# Side-chain replacements in a nanobody designed against a YqzG/YhdC family protein

The target was a YqzG/YhdC family protein from Alicyclobacillus.

Target sequence: MGGAGPGRTPGPRDPGPRSAASRPRRPAQRPYAKPEPAYAPWGRMAMRIVQNRYPNAAIVDYLHVGRRNLSATQAQETFKLWLRQGKQEFGVYVTITFNPKTQRVLRTDLRRTAR

Starting nanobody (VHH), numbered sequentially along the chain: QVQLVESGGGLVQAGGSLRLSCAVSGRTFDVHANGWFRQAPGKEREFVATIITDVGFPLYADSVKGRFTISRDTAKNMVFLQMNSLKIEDTALYYCAVREPPPGSGRFSFRRFDYWGQGTQVTVSS

In silico complex, binder last:
Amino acid sequence: MGGAGPGRTPGPRDPGPRSAASRPRRPAQRPYAKPEPAYAPWGRMAMRIVQNRYPNAAIVDYLHVGRRNLSATQAQETFKLWLRQGKQEFGVYVTITFNPKTQRVLRTDLRRTAR
Amino acid sequence: QVQLVESGGGLVQAGGSLRLSCAVSGRTFDVHANGWFRQAPGKEREFVATIITDVGFPLYADSVKGRFTISRDTAKNMVFLQMNSLKIEDTALYYCAVREPPPGSGRFSFRRFDYWGQGTQVTVSS
């Protein structure tokens, strides 16, 4: 496991308001790569799907749109990829539907957009 | 304030290799992407490579695919460009750049990078 202990948050709520406000301090522990977001493997899959579908286009940008939990056995991760093919540019939404308990992909849907 | 310092440029024979480094300082939160761009004399700046930080996924210009590799060391806040099988046409001033997350509009342009280094020269000779 990378990152500083479950990686997210050091303790914040430090300070006494007035007098002895804690001074900034050097962390005793070294900074680390944060754990990747839970959606990252799905984002990498979305990029591969788009590369296979549009082999003559280059992916030039990426955004995680969000996750939807549909049921105990179905969740969706949606990404927006921006593509360039020659002088044309367009977007593709990729929605990956999967079983969150097994991590098995159930369906992938692509939708092209001009924006 | 964000500062980017490139290093590792130099003179190399065609077919050779160089590794560029970019140190990023002054930032206190994650960025959307790190990138490398280049500009040859008399030409417009062109995209070389980017790495999307939250997925660690690299993207490359067609002209460098298979020869160049972008990577980053998030613990050291460093970005690298390994350049193999260099060609004379790779001669250029190479810039490191950082892109902040989009402002929530969802519209993208890979050419919109917010912070830029001063560049390091790569010269490939025959």
């Amino acid at each position: 496991m990378g990152g500083a202990g479950p990686g997210r948050t050091p303790g914040p709520r430090d300070p006494g308001p007035r007098s002895a406000a804690s001074r900034p301090r050097r962390p005793a522990q070294r900074p680390y790569a944060k754990p990747e977001p839970a959606y990252a493997p799905w984002g990498r899959m979305a990029m591969r799907i788009v590369q296979n579908r549009y082999p003559n286009a280059a992916i030039v940008d990426y955004l995680h749109v969000g996750r939807r939990n549909l049921s105990a056995t179905q969740a969706q991760e949606t990404f927006k990829l921006w593509l360039r093919q020659g002088k044309q540019e367009f977007g593709v939404y990729v929605t990956i539907t999967f079983n969150p308990k097994t991590q098995r992909v159930l369906r992938t849907d692509l939708r092209r957009t001009a924006r | 304030q964000v500062q980017l310092v490139e290093s590792g440029g130099g003179l190399v024979q065609a077919g050779g290799s160089l590794r560029l480094s970019c140190a990023v300082s002054g930032r206190t939160f994650d960025v959307h992407a790190n990138g490398w761009f280049r500009q040859a004399p008399g030409k417009e700046r062109e995209f070389v490579a980017t790495i999307i930080t939250d997925v660690g996924f690299p993207l490359y210009a067609d002209s460098v695919k298979g020869r160049f590799t972008i990577s980053r060391d998030t613990a050291k806040n460093m970005v690298f460009l390994q350049m193999n099988s260099l060609k004379i046409e790779d001669t250029a001033l190479y810039y490191c750049a950082v892109r902040e997350p989009p402002p929530g509009s969802g519209r993208f342009s890979f050419r919109r990078f917010d912070y830029w280094g001063q560049g390091t020269q790569v010269t490939v000779s025959s």

All structures and outcomes described here were computed, and none rests on a binding measurement.

## Step 1. S105G

The replacement S105G, in CDR3 of the starting nanobody, made little difference to predicted binding. Neither serine nor glycine held a steady contact with the target, so removing the side chain cost no evident interaction. The starting design remained the template, the best design so far and the basis for the next step.

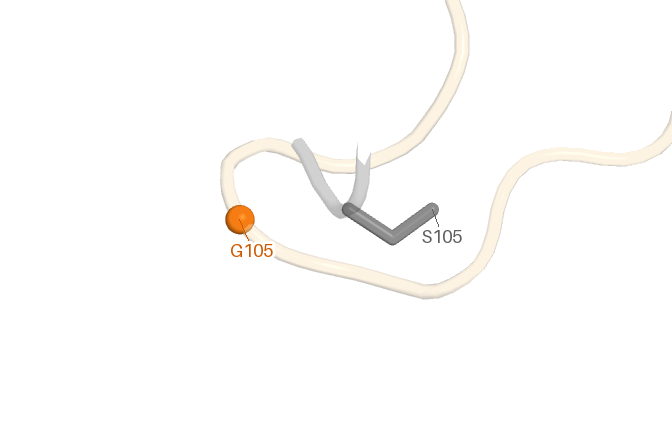
S105G, with the old binder laid onto the new pose, the old side chain in gray and the new in orange; target residues, otherwise blue, are too distant to appear. Here and below, any dashes link polar atoms that lie close in one sampled model; the text goes by what most predictions agree on, which may be fewer bonds.

## Step 2. F57G

F57G, in CDR2, was predicted to render the binder less potent at binding the target. F57 had rested against the target's helical residues R44 and M47, whereas the glycine variant could not be placed reliably. Loss of the ring's packing surface, perhaps with added loop flexibility, was a likely cause. The template kept F57.

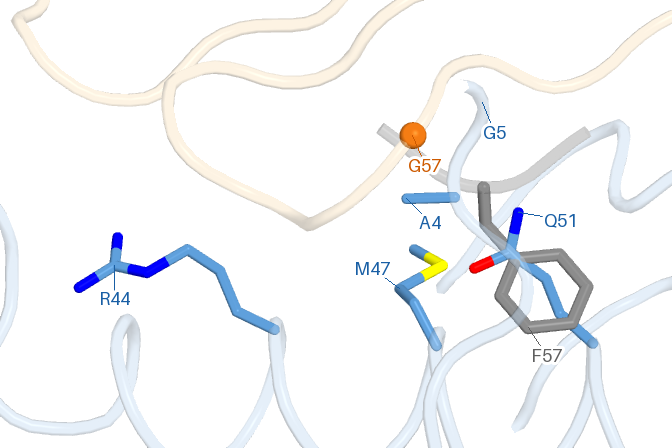
F57G, shown with target residues A4, G5, R44, M47 and Q51.

## Step 3. V55I

In the modelled complex, the CDR2 replacement V55I was a strongly affinity-enhancing change. Valine had packed against target A40 and Y62, with a backbone hydrogen bond to target R44. Isoleucine preserved these interactions and also reached target G43 and M47. The pose shifted, giving binder D54 a hydrogen bond to target Y62 and bringing binder F110 against target D61.

The extra methylene probably filled nonpolar space between the target's helix and strand, where G43, having no side chain, leaves room for a neighbour. This variant became the template.

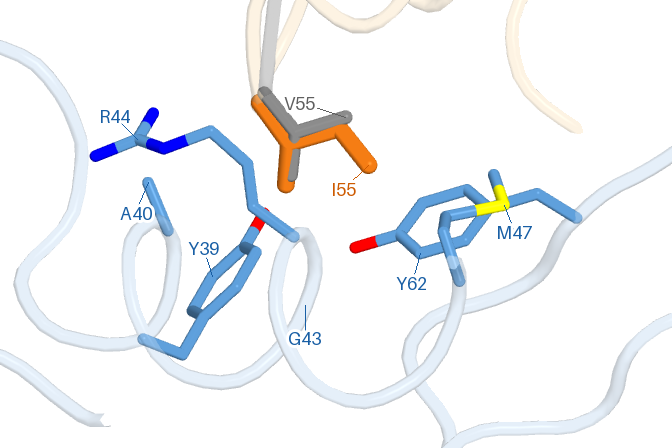
V55I among target residues Y39, A40, G43, R44, M47 and Y62.

## Step 4. I52F

I52F, also in CDR2, made predicted binding stronger. Isoleucine had contacted only Y62 on the target; in an adjusted pose, phenylalanine also met M47 and D61. The larger, flat side chain appeared to span the gap between the target's strand and helix, extending the surface already covered by binder I55. F52 was carried forward in the template.

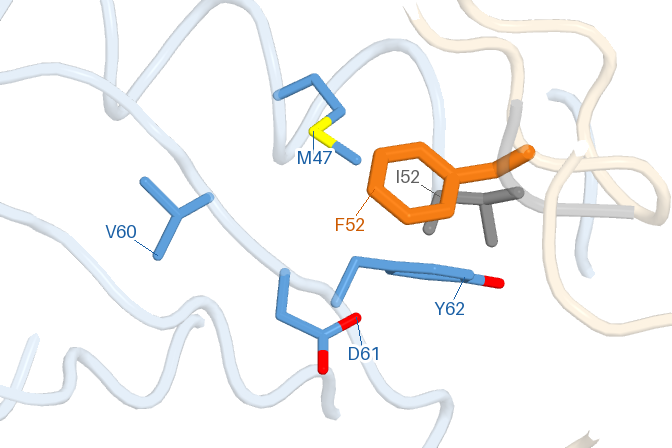
I52F beside target residues M47, V60, D61 and Y62.

## Step 5. F52L and R107K

Together, F52L in CDR2 and R107K in CDR3 rendered the binder less potent in predicted binding. Leucine still lay against target M47 and Y62 but lacked the ring's contact with D61. Binder R107 had been near the similarly charged target R115, while K107 had no persistent partner, and the pose moved. Reduced packing at position 52 was a plausible explanation, although neither replacement was examined alone. The template was unchanged.

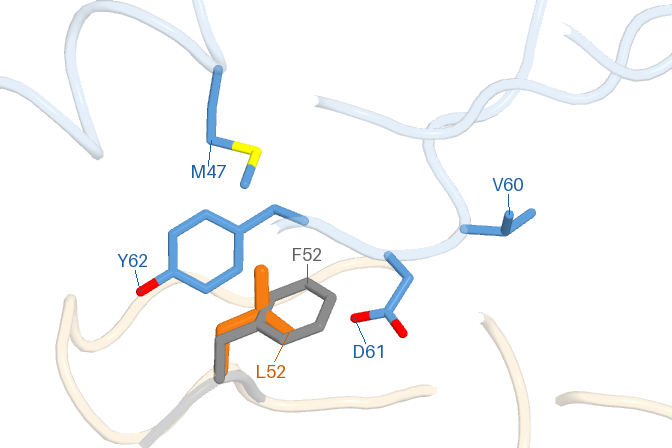
F52L with target residues M47, V60, D61 and Y62.

## Step 6. R107V

For the computed complex, R107V in CDR3 was an essentially affinity-neutral change. Valine removed the positive charge near target R115 and formed no lasting contact in the shifted pose. Any repulsion between the arginines therefore seemed to cost little, and the template retained R107.

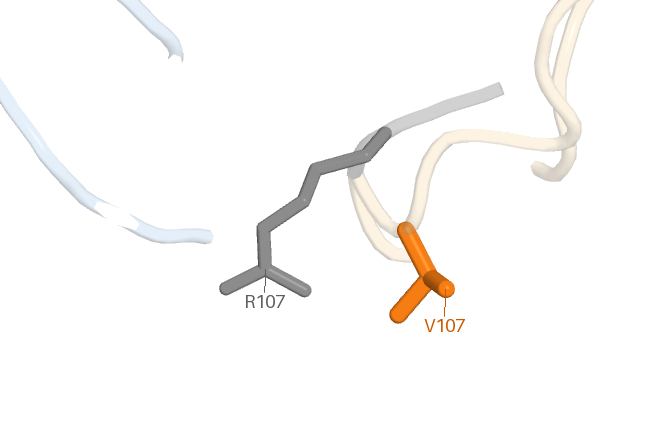
R107V, with the old binder superposed on the new pose and no target residue near enough to draw.

## Step 7. F52H and G56A

The paired CDR2 replacements F52H and G56A made predicted binding weaker. Histidine stayed against target D61 and Y62 but no longer reached M47, and binder position 56 had no steady contact before or after. As the pose changed, binder H32 lost its hydrogen bond to target D61, and binder F57 parted from target R48 and Q51. New packing of binder F110 against target L63, and of binder R111 against target W82, evidently did not compensate.

A smaller, more polar ring may have suited the methionine less well, or alanine may have restricted a loop conformation open to glycine. These effects could not be separated, and neither replacement was kept.

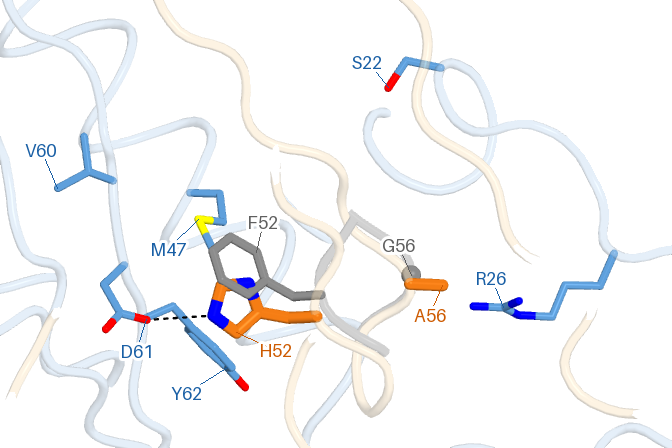
F52H and G56A, with target residues S22, R26, M47, V60, D61 and Y62.

## Step 8. I55Q

I55Q, in CDR2, was predicted to leave the nanobody a less potent binder. Glutamine kept the backbone hydrogen bond to target R44 and packed against A40, R44 and Y62, but gave up isoleucine's contacts with target Y39, G43 and M47. Binder L59 met target M47 in the altered pose. A flexible side chain ending in a polar amide probably fitted this largely nonpolar site less well than a branched hydrocarbon. I55 stayed in the template.

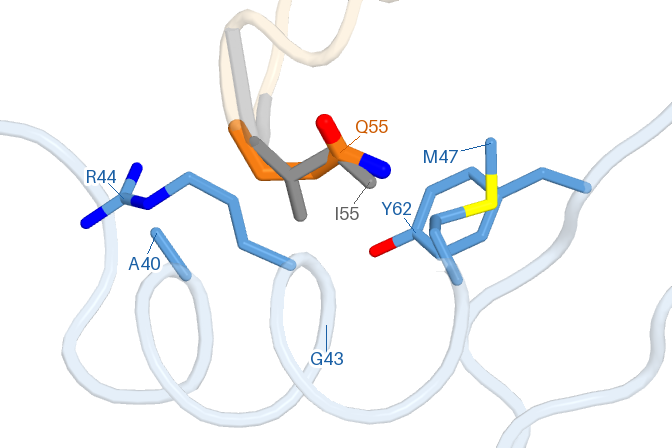
I55Q, with the old binder laid onto the new pose, near target A40, G43, R44, M47 and Y62.

## Step 9. R111K

In the modelled complex, R111K in CDR3 was about neutral for affinity. Arginine had sat near the positive charge of target R84; after a shift in pose, lysine had no consistent target contact. The replacement conserved the binder's charge and added no attraction, which may explain the lack of effect. It was not adopted.

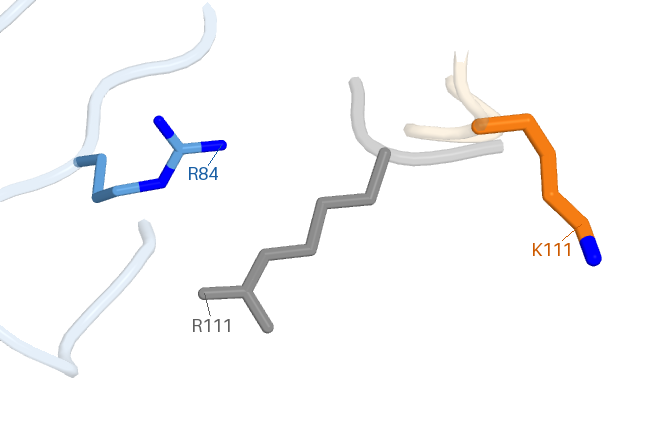
R111K alongside target residue R84.

## Step 10. H32F

H32F, in CDR1, made computed binding weaker. Histidine had formed hydrogen bonds to target D61 and to the backbone of target Y62, while also packing against Y62. Phenylalanine retained only the packing, and the pose moved. Its ring has no nitrogen to donate or accept a hydrogen bond, suggesting that aromatic bulk alone was insufficient beside these polar groups. The template kept H32.

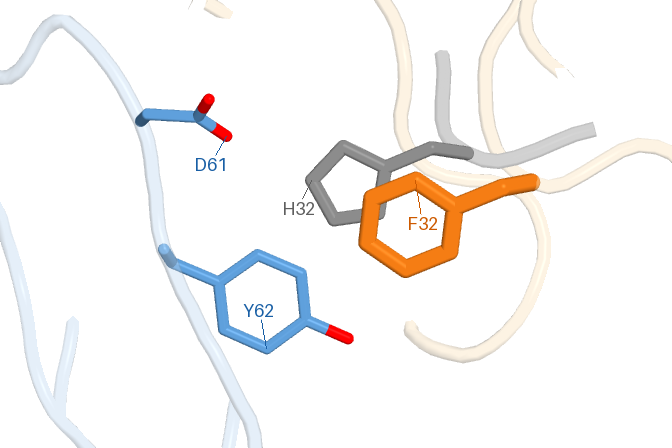
H32F next to target residues D61 and Y62.

## Step 11. R107S

R107S, in CDR3, rendered the binder neither more nor less potent in the predictions. The pose shifted, the charge near target R115 was gone, and serine only grazed target L63. As with valine, the result suggested that this side chain contributed little to the interface. The template stood.

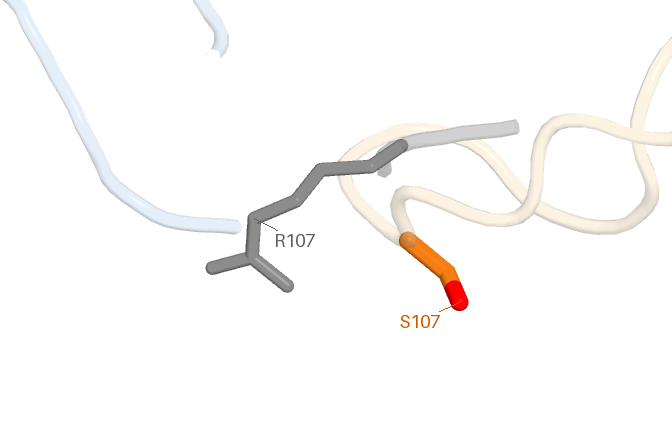
R107S, with the old binder overlaid on the new pose and no target residue within drawing range.

## Step 12. R99K and G104L

For the binder in complex with the target, the CDR3 pair R99K and G104L was predicted to be affinity-enhancing. Lysine maintained the salt bridge that arginine had made with target D61, and neither glycine nor leucine at binder position 104 engaged the target steadily. The pose changed, but the contacts did not explain the gain, and neither replacement could be credited individually. Both entered the template.

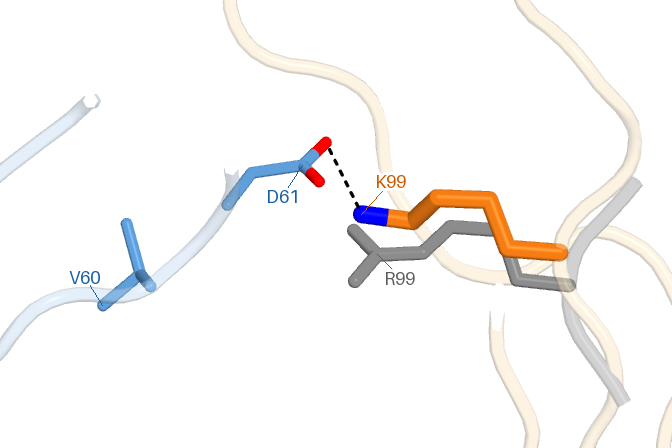
R99K with target residues V60 and D61.

## Step 13. F57Y

F57Y, in CDR2, made no appreciable difference to predicted binding. Like phenylalanine, tyrosine lay along target R44, M47, R48 and Q51, and it added a hydrogen bond to Q51. That bond may merely have replaced interactions with water. Taken with the glycine result, this pointed to ring packing as the useful feature of the position. F57 was retained.

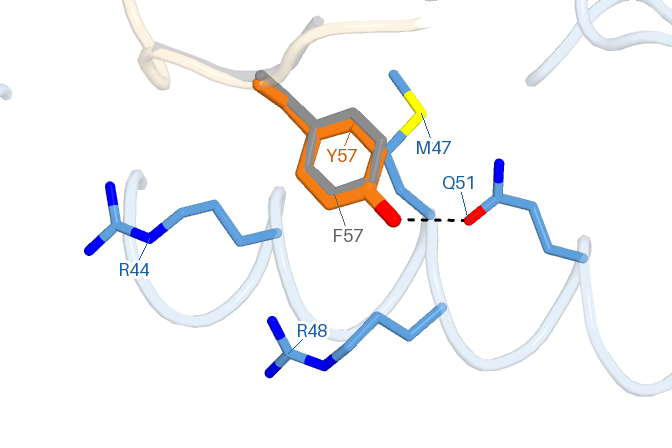
F57Y against target residues R44, M47, R48 and Q51.

## Step 14. R107V

Repeated on the template carrying K99 and L104, R107V left the binder's predicted potency about the same. In this background, neither arginine nor valine at this CDR3 position had a stable target contact. Binder D54 gained packing against the target's loop residue P37, without evident benefit. The replacement was not carried forward.

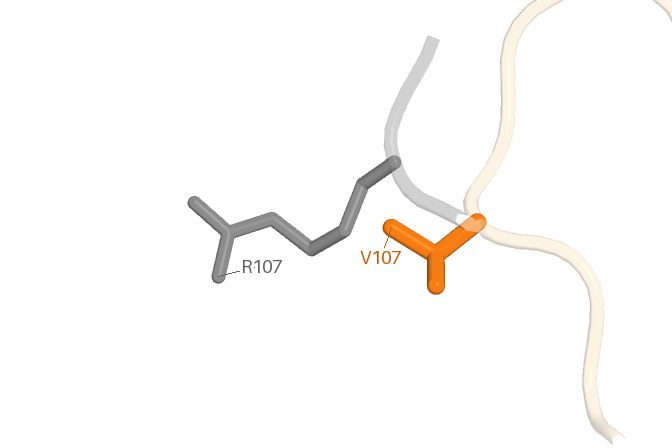
R107V, with the old binder aligned to the new pose and the target too distant to be drawn.

## Step 15. S105G

In the computed complex, S105G on the current template was an affinity-neutral change. Although the pose moved, this CDR3 position lacked a regular target partner with either residue, as it had in the starting design. The template kept S105.

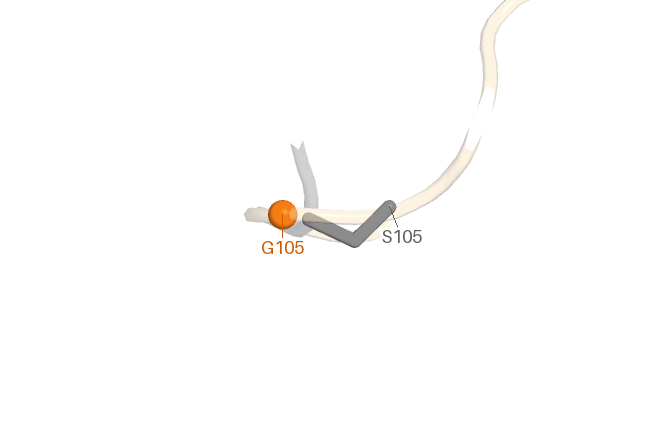
S105G, with the old binder placed on the new pose and no target residue close enough to show.

## Step 16. R111S

R111S, in CDR3, left predicted binding much as it was. Arginine had only brushed target D61, and serine made similarly marginal contact with target V60, D61, W82 and R84. In the new pose, binder F110 exchanged target V60 for D61 and L63, while binder D54 met target P37. Packing thus seemed to be redistributed without net gain, and the template was unchanged.

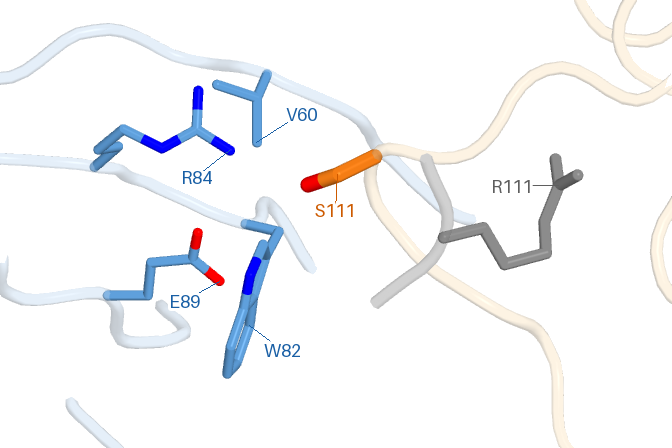
R111S with target residues V60, W82, R84 and E89.

## Step 17. H32T and F110L

H32T in CDR1, combined with F110L in CDR3, was predicted to render the binder far less potent. Threonine held no steady contact, forfeiting histidine's hydrogen bonds to target D61 and the Y62 backbone as well as its packing against Y62. Leucine remained on target V60 but lost phenylalanine's contact with target W82, and the pose shifted.

Threonine was perhaps too short to reach histidine's partners. That reading agreed with H32F, but the large loss could not be apportioned between the replacements. Both were discarded.

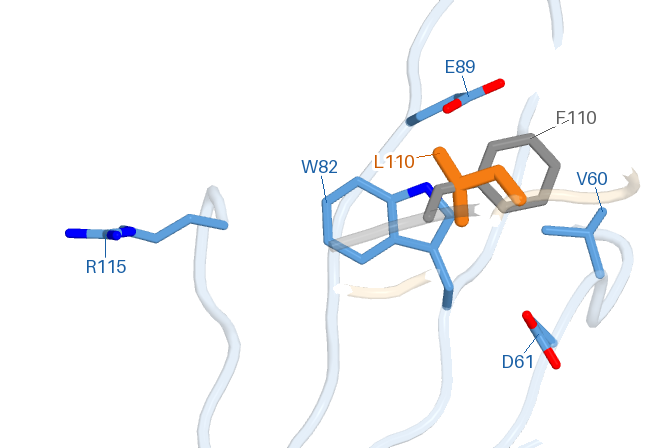
F110L near target residues V60, D61, W82, E89 and R115.

## Step 18. S109Y and F110L

In the modelled complex, the CDR3 pair S109Y and F110L was roughly affinity-neutral. Serine had scarcely reached target W82, whereas tyrosine packed against it. Meanwhile, in a shifted pose, leucine lost the contacts that binder F110 had made with target V60 and W82.

The new ring may have compensated for the old one, or F110 may have been dispensable. The result was compatible with a major role for H32T in the preceding step, without establishing it. The template was retained.

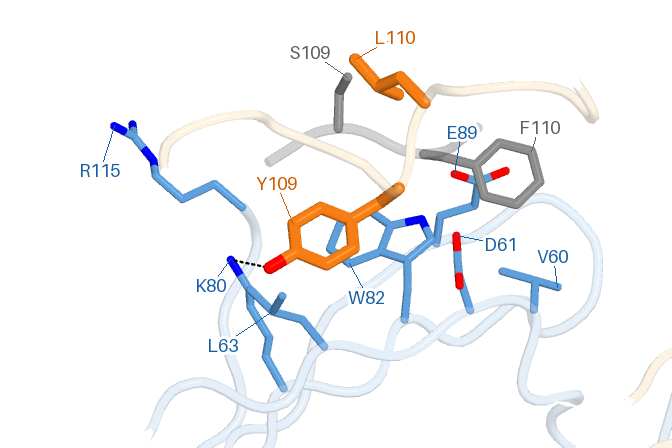
S109Y and F110L, with target residues including V60, L63, K80 and W82.

## Final design and interface preferences

The best design carried I52F, V55I, R99K and G104L. It was predicted to bind far better than the starting nanobody, and its interface was modelled with confidence.

Final sequence: QVQLVESGGGLVQAGGSLRLSCAVSGRTFDVHANGWFRQAPGKEREFVATIFTDIGFPLYADSVKGRFTISRDTAKNMVFLQMNSLKIEDTALYYCAVKEPPPLSGRFSFRRFDYWGQGTQVTVSS

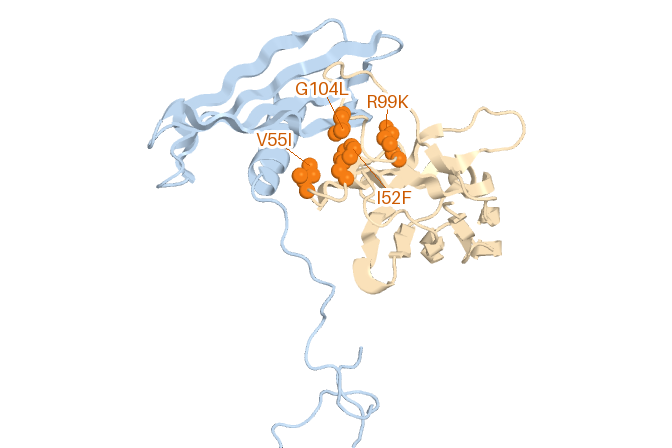
The whole final complex, with the target in pale blue, the binder in pale orange and side chains that differ from the start as orange spheres.

The predictions favored close hydrophobic packing by CDR2 around target M47 and Y62. Isoleucine was the best residue tried at binder position 55, where it also covered target Y39, A40 and G43. Phenylalanine was preferred at binder position 52, and either phenylalanine or tyrosine served at position 57, along the target's helix.

Beside this patch, the favored design supplied polar partners. Binder H32 hydrogen-bonded to target D61 and the Y62 backbone, a positive side chain at binder position 99 paired with target D61, and binder D54 hydrogen-bonded to target Y39 and Y62. Aromatic CDR3 residues covered the strands, with F108 against target L63, K80 and W82, and F110 against target V60 and W82. Binder D54 and F108 were never replaced, and position 99 was always positively charged, so their roles were inferred from contacts alone.

The predictions argued against removing the ring at binder position 57, placing a polar amide at 55, or giving up histidine's hydrogen bonds at 32. Leucine and histidine at 52 also appeared in variants predicted to bind more weakly, though only alongside other replacements. The replacements tried at binder positions 105, 107 and 111 were tolerated but offered no predicted gain, even when they removed a like charge near the target.